# An antibody Fv against an ArsR-family regulator

## The starting design

The target is an ArsR-family DNA-binding transcriptional regulator from Rhodobacterales, or possibly one domain of it. All structures and binding effects described here come from computation, not measurement.

Target: MTTRIDTAPEDTETDAVFAALAHTSRRRMLDHVRDTPGITVGALAAKFDTSRITVLNHLSVLTDAGLILSEKDGRTRKLFLNAAPMHAIQRRWIDAYGAYWAEQTLTLKDLAEAAFYSSNKDQTS

Starting Fv: VH: EVQLVQSGAEVKKPGSSVKVSCKASGYTFTDYVLHWVRQAPGQGLEWIGYIDPLDGETKYAQKFQGRVTLTSDKSTSTAYMELSSLRSEDTAVYYCARIEWLPRYFDVWGQGTTVTVSS VL: DIQMTQSPSSLSASVGDRVTITCRASEHIGRKVSWYQQKPGKVPKLLIYNADNLAEGVPSRFSGSGSGTDFTLTISSLQPEDVATYYCQHFDGGSLTFGQGTRLEIK

Predicted starting complex, target first:
Amino acid sequence: MTTRIDTAPEDTETDAVFAALAHTSRRRMLDHVRDTPGITVGALAAKFDTSRITVLNHLSVLTDAGLILSEKDGRTRKLFLNAAPMHAIQRRWIDAYGAYWAEQTLTLKDLAEAAFYSSNKDQTS
Amino acid sequence: EVQLVQSGAEVKKPGSSVKVSCKASGYTFTDYVLHWVRQAPGQGLEWIGYIDPLDGETKYAQKFQGRVTLTSDKSTSTAYMELSSLRSEDTAVYYCARIEWLPRYFDVWGQGTTVTVSS
Amino acid sequence: DIQMTQSPSSLSASVGDRVTITCRASEHIGRKVSWYQQKPGKVPKLLIYNADNLAEGVPSRFSGSGSGTDFTLTISSLQPEDVATYYCQHFDGGSLTFGQGTRLEIK
């Protein structure tokens, strides 16, 4: 059974998160920031074979999606992972799908039983 | 203190070249990309190009492609802009500026170098 | 290349007035706009980054807004020291573009 998801303002933010994650280098950047909280842009860029401008462009996508936070510490800018957008995706689709399928299985059973007893009238809401 | 100190004013004849220096201090030179921007008298700001001192990567605005060369010297923490085939409309103040990475903005500017092209 | 068009090109206002300067991008650029103030004989100074974030040390009478193609710098109550030329600016990958500037004067 397929659940339809309507477009809402928060769906645009979610689209940005998925778009940001849809690149190998950006996922590797997230892994490095996770493993080294406070990594500088220079140190992060050194882990890739691309120009620093290319790394900066990828980081802009990640920060625009809210997946990375930056903080100025004196003369340097340090990077930190923001887990909140990923937690929202996990809650909405990973955690909720498990509960949803369990409930849909029980609901389907209940509807089948109600259909055998011819008791299926709509209630006024 | 983070500083960008530029070379002094230049007076040049049409058809010649100018090389402006920008010496960085107070930070690790290879950590930041440097941009060059100019401003003709009474006019707005105009982007010329950038250099990444780490690997020497450059990009130039289309208007300056073929006439500008950006270089840097890690050992002296100095960036250079050379503009060739000078014309009178190249008379301007030339700035170097450091870009903050995230979000991107110019956080430190050189004091500017006045280049005057006259016959 | 993306072009940034400012309006108006110049304006005069009185101390205490609310002043609005606009900047239009030739294509959708999200929120990737900065605003700079340049006083006569001085280097440009950052006011606003990412469309609406006030830079450190900038008076709270300055604010920015907008996204997409249309952006606004607002001075809520004009002060004498705000006489300057104001520029919007966009970074596109490794390149950038300035607006043509807006000269602000006191009546």

Numbering is sequential along each chain. Binder residues carry VH or VL, and unprefixed residues belong to the target.

The Fv sits across a helical surface and neighboring strands. VH V33 and VH Y50 rest against I53, while VH D52 forms a salt bridge with R52. From CDR-H3, VH W101 and VH L102 cover L56 and L59, and VH E100 pairs with the strand residues K72 and R77. VL K32 forms a salt bridge with D64.

## CDR-H3 and its surroundings

The first trial, VH L102→K, looks like a large step backward in predicted binding. The leucine lies against L59, T63 and R77, and its backbone hydrogen-bonds to S70 and R77. With lysine, the complex cannot be modelled reliably. A positive charge probably suits neither the nonpolar contacts nor the nearby R77.

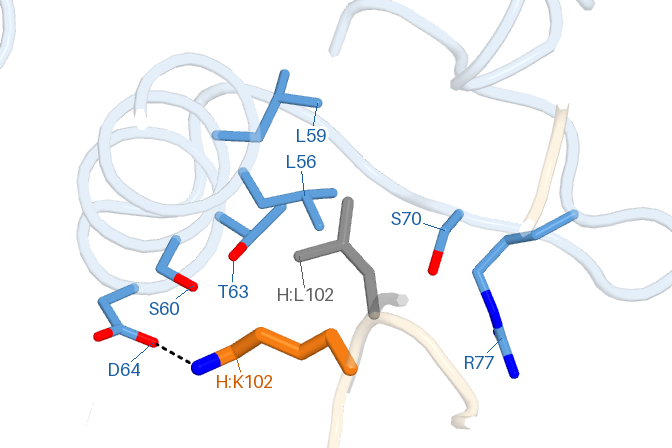
VH L102→K near L59, T63, S70 and R77, with the old side chain gray, the new one orange and target residues blue. Each close-up shows one of several predicted models, with close polar atoms joined by dashes; the description keeps to bonds found in a majority of the models.

With VL V33→L, predicted binding is preserved. Neither side chain at this CDR-L1 position keeps contact with the target, and the extra carbon appears to be tolerated. The starting design remains the current lead.

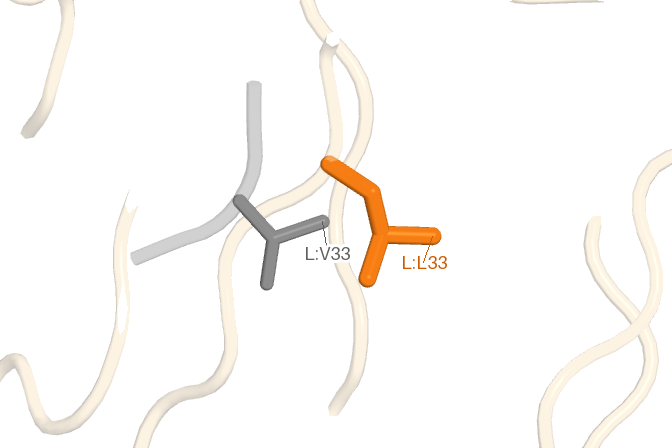
VL V33→L, with no target residue close enough to draw.

In terms of predicted binding, VH Y105→R is on par with the current lead. Neither residue engages the target consistently. VH W101 gains contact with N57, without evident benefit, and the change is not kept.

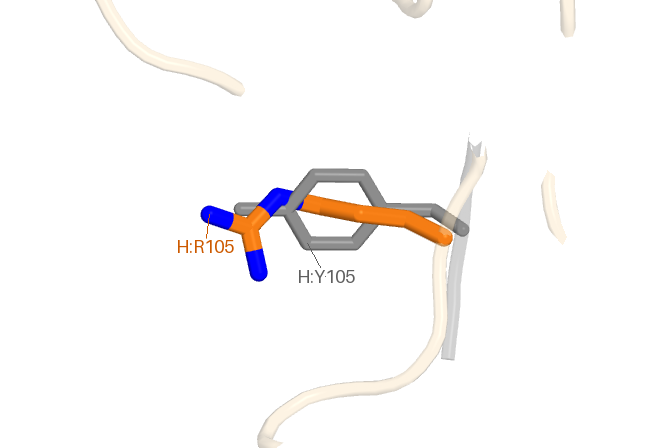
VH Y105→R, with the old binder laid onto the new pose and no target residue close enough to draw.

What VH Y105→Q does to modelled binding is weaken it. The placement of the Fv becomes uncertain, although the tyrosine has no lasting target contact to lose. The contacts do not explain why arginine is tolerated here and glutamine is not.

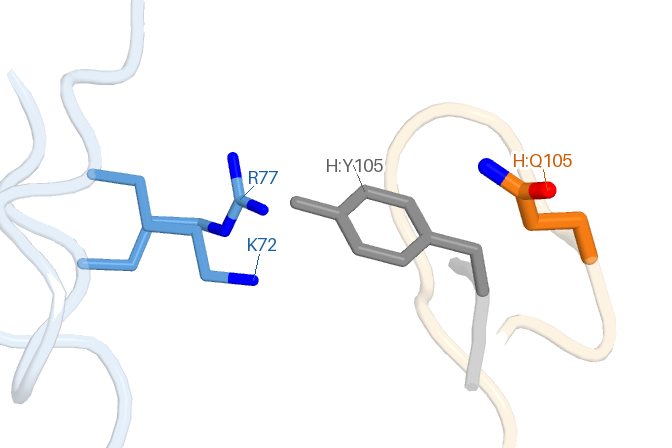
VH Y105→Q, shown with K72 and R77.

VH E57→V/VH Y105→Q, compared with the current lead, is predicted to be far worse. The CDR-H2 glutamate hydrogen-bonds to the loop residue S51, which a valine side chain cannot do, and the variant has no dependable pose. The drop exceeds that of VH Y105→Q alone, suggesting that valine adds a cost in this background.

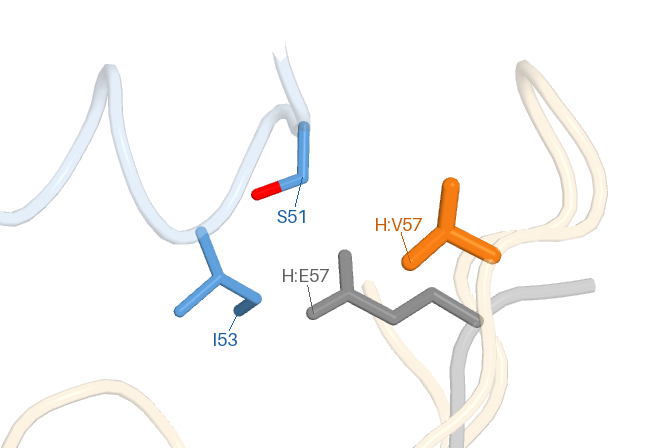
VH E57→V, shown with S51 and I53.

## CDR-L1 and D64

VL R31→K/VL K32→R looks like an improvement in predicted binding. VL position 31 stays clear of the target. VL R32 retains the salt bridge to D64 and also lies against that residue, perhaps because its flat guanidinium group offers more surface than the amine of lysine. Elsewhere, VH T28 gains a hydrogen bond to R75 and VH W101 one to S60, while VH L102 leaves T63. Neither change is tested alone, and both are carried forward.

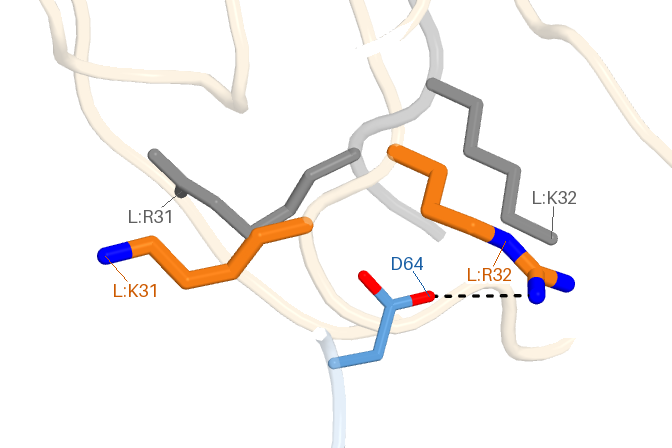
VL R31→K/VL K32→R, shown with D64.

## The heavy chain at the basic residues

With VH D52→N, predicted binding is greatly diminished. The CDR-H2 aspartate pairs with R52 and contacts I53, whereas the asparagine variant finds no reliable position on the target. Asparagine is similar in size and shape, so the missing negative charge is the likely cause.

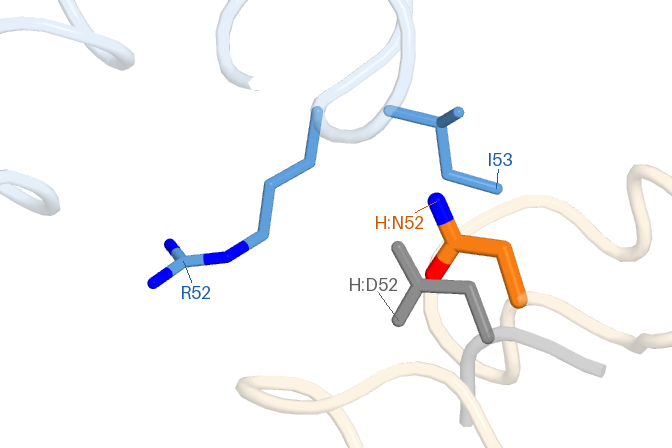
VH D52→N, shown with R52 and I53.

For binding the target, VH E100→A is expected to be far inferior to the current lead. The glutamate bridges K72 and R77 on the strands. Alanine has neither its reach nor its charge, and the modelled complex becomes uncertain.

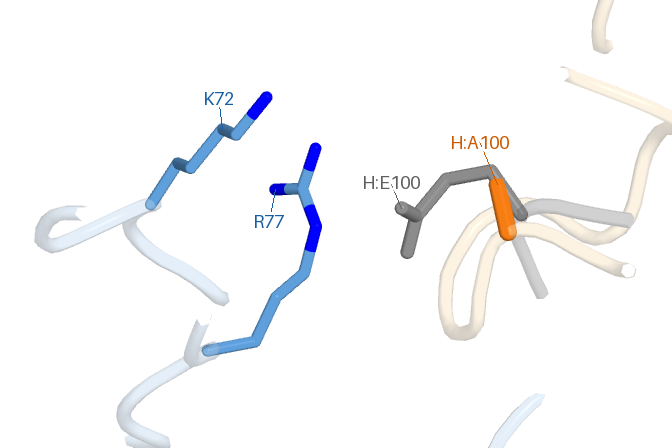
VH E100→A, shown with K72 and R77.

The effect of VH T28→L/VH Y32→Q in CDR-H1 is to weaken predicted binding. Leucine only grazes R75, where threonine made a hydrogen bond. The tyrosine brushes R52 and K72, and glutamine brushes only R52. VH D52 also loses contact with I53, and VL R32 fits less closely against D64. The cost cannot be assigned to either change.

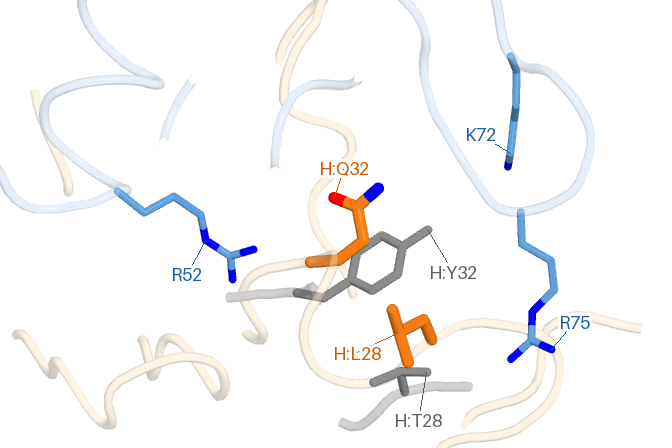
VH T28→L/VH Y32→Q, shown with R52, K72 and R75.

VH L54→W/VH L102→Q is computed to be far worse than the current lead. VH L54 rests against R52, and VH L102 against L59, S60 and R77, but the variant cannot be placed with confidence. Tryptophan may crowd R52, or glutamine may be too polar for the surface around L59. The latter would fit the lysine result, though this trial does not separate the two.

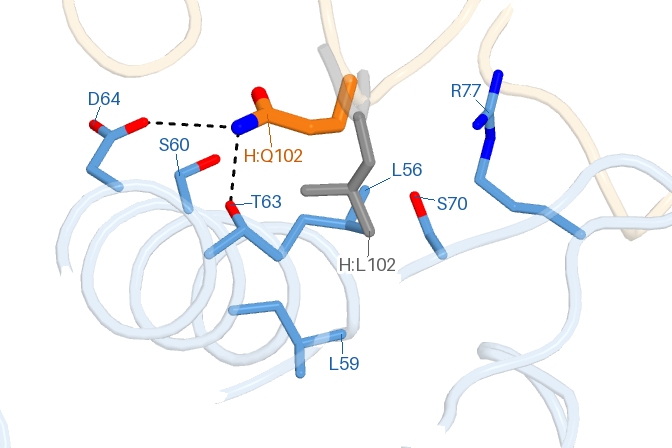
VH L102→Q, shown with L56, L59, S60 and R77.

VH E100→L looks like a major setback for predicted binding. Leucine cannot form the glutamate's salt bridges with K72 and R77, and no reliable pose emerges. It restores much of the bulk that alanine lacks yet also fares poorly, which points to a need for charge.

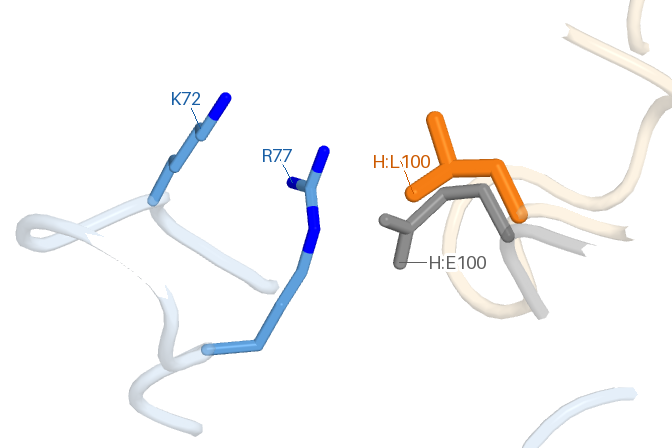
VH E100→L, shown with K72 and R77.

## CDR-H3 and neighboring loops along the helix

With VH P103→L, predicted binding is greatly enhanced. The proline has no persistent target contact, and leucine only skims R77, so the effect is probably indirect. VH W101 trades its hydrogen bonds to S60 and the L56 backbone for close contact and a hydrogen bond with N57. VH R104 gains a salt bridge to D64, while VH T28 loses its bond to R75. Removing proline's backbone constraint may let CDR-H3 settle better along the helix. This variant becomes the current lead.

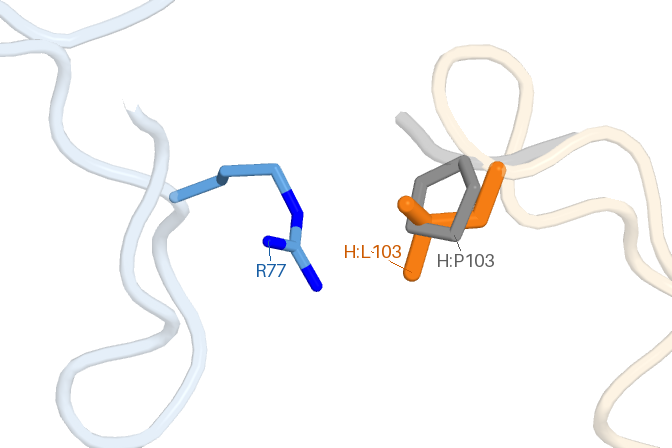
VH P103→L, shown with R77.

In predicted binding, VH E57→T/VH W101→Y is inferior to the current lead. Threonine keeps the contact with I53 but loses the hydrogen bond to S51. Tyrosine, like tryptophan, covers I53, L56 and N57 and hydrogen-bonds to N57. The VL G93 backbone loses its bond to N57, although other contacts form, including one from VH D55 to the R52 backbone. The smaller ring may cover the helix less fully, but neither change is isolated.

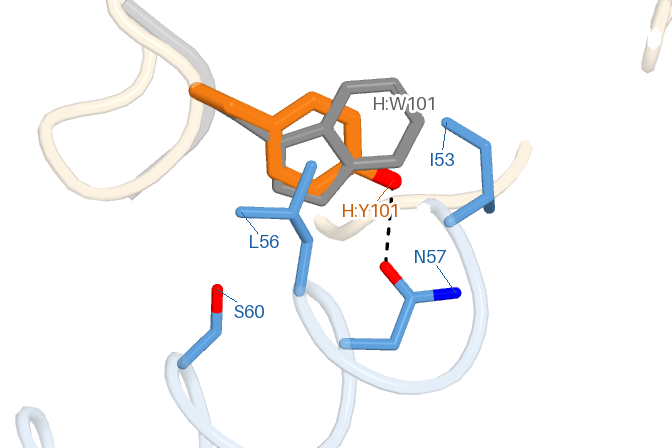
VH W101→Y, shown with I53, L56, N57 and S60.

What VH R98→K/VL G93→S does to computed binding is weaken it sharply. Lysine removes a close approach of like charges between VH R98 and K72, but K72 also loses its hydrogen bond with VH Y32 and its salt bridge with VH E100. In CDR-L3, the glycine's backbone bond to N57 gives way to glancing serine contacts with I53 and N57. The arginine may organize nearby side chains, or glycine may permit a backbone shape that serine disfavors.

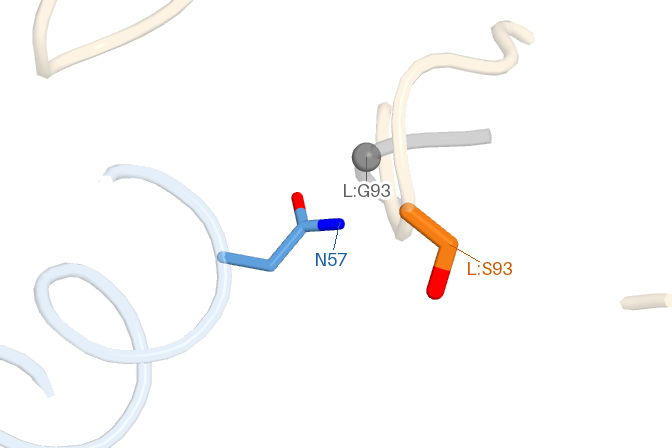
VL G93→S, shown with N57.

VH E57→V/VH I99→F, set against the current lead, is predicted to be better. Valine gives up the hydrogen bond to S51 and only lightly touches S51 and I53. Neither residue at VH position 99 holds a target contact. VH L102 gains contact with L56, while VH E100 and VH D107 lose their salt bridges to K72. Phenylalanine might reshape CDR-H3 from within, but the contacts leave the gain largely unexplained. Both changes are kept, and the contrast with the earlier VH E57→V variant suggests that context matters.

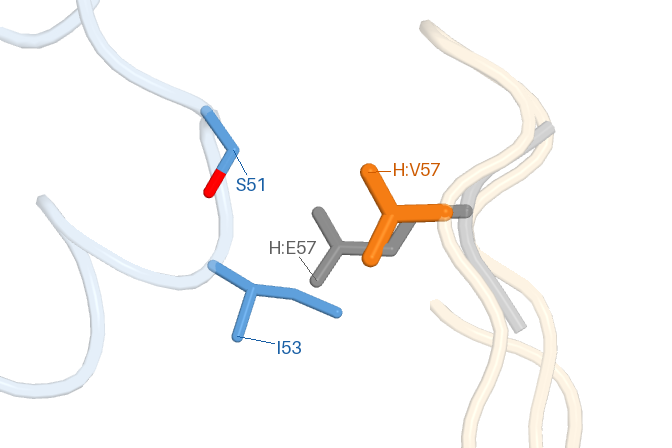
VH E57→V, shown with S51 and I53.

VH W101→Q looks like a large step backward in modelled binding. Glutamine still reaches I53 and L56 but loses both the close contact and the hydrogen bond with N57. New contact between VH L102 and R77 does not compensate. A flexible amide is probably a poor substitute for the broad indole ring on this partly nonpolar helix face.

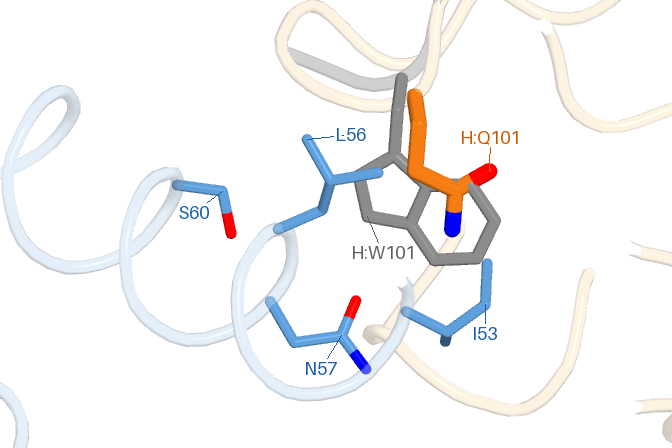
VH W101→Q, shown with I53, L56, N57 and S60.

With VH L103→Y, predicted binding is diminished, and the leucine is retained. Tyrosine replaces a light touch on R77 with a hydrogen bond to the strand residue S70. The contacts do not explain the decline, though the larger ring may fit the loop less well.

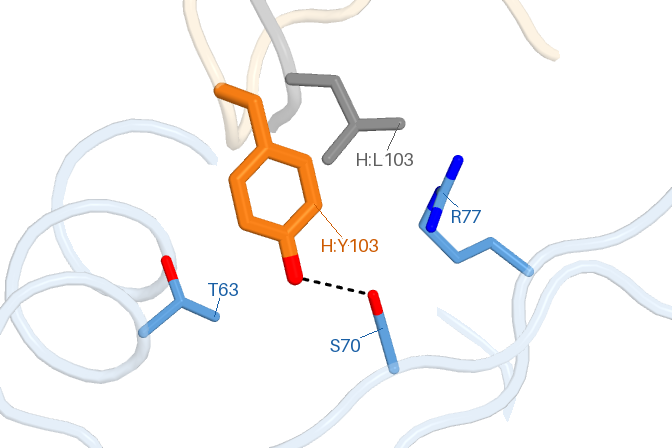
VH L103→Y, shown with T63, S70 and R77.

## The resulting complex

The best design combines VH E57→V/VH I99→F/VH P103→L with VL R31→K/VL K32→R. It is predicted to bind far better than the starting Fv, and its interface is modelled with confidence.

Final Fv: VH: EVQLVQSGAEVKKPGSSVKVSCKASGYTFTDYVLHWVRQAPGQGLEWIGYIDPLDGVTKYAQKFQGRVTLTSDKSTSTAYMELSSLRSEDTAVYYCARFEWLLRYFDVWGQGTTVTVSS VL: DIQMTQSPSSLSASVGDRVTITCRASEHIGKRVSWYQQKPGKVPKLLIYNADNLAEGVPSRFSGSGSGTDFTLTISSLQPEDVATYYCQHFDGGSLTFGQGTRLEIK

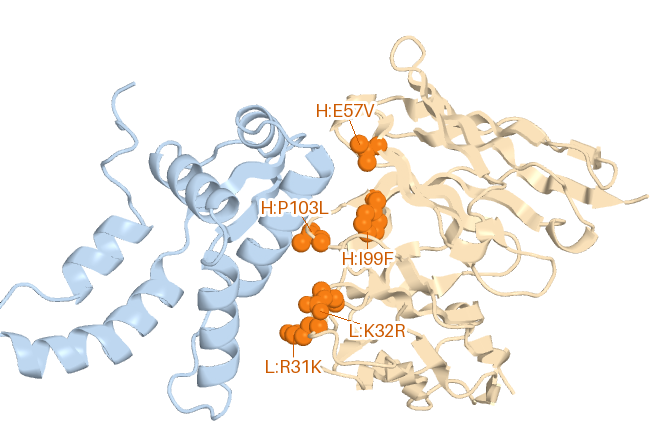
The final complex, with the target pale blue, the binder pale orange and side chains that differ from the start as orange spheres.

## What the target asks of a binder

The predictions favor nonpolar coverage of the helix, flanked by complementary charges. Tryptophan at VH 101 covers I53, L56 and N57, leucine at VH 102 covers L56, L59 and S60, and VH V33 and VH Y50 enclose I53. Acidic side chains are favored at VH 52 opposite R52 and at VH 100 opposite R77, while VH R104 and VL R32 meet D64.

At VH 103, leucine is preferred to both proline and tyrosine, although it hardly contacts the target. VH V57 and VH F99 are supported only as a pair, as are VL K31 and VL R32.

The predictions argue against neutralizing VH D52 or VH E100, and against glutamine at VH 101 or VH 105 and lysine at VH 102. On the weaker evidence of paired changes, they also favor keeping VH T28, VH Y32, VH L54, VH R98 and VL G93. An added hydrogen bond or a relieved charge repulsion does not by itself ensure better predicted binding.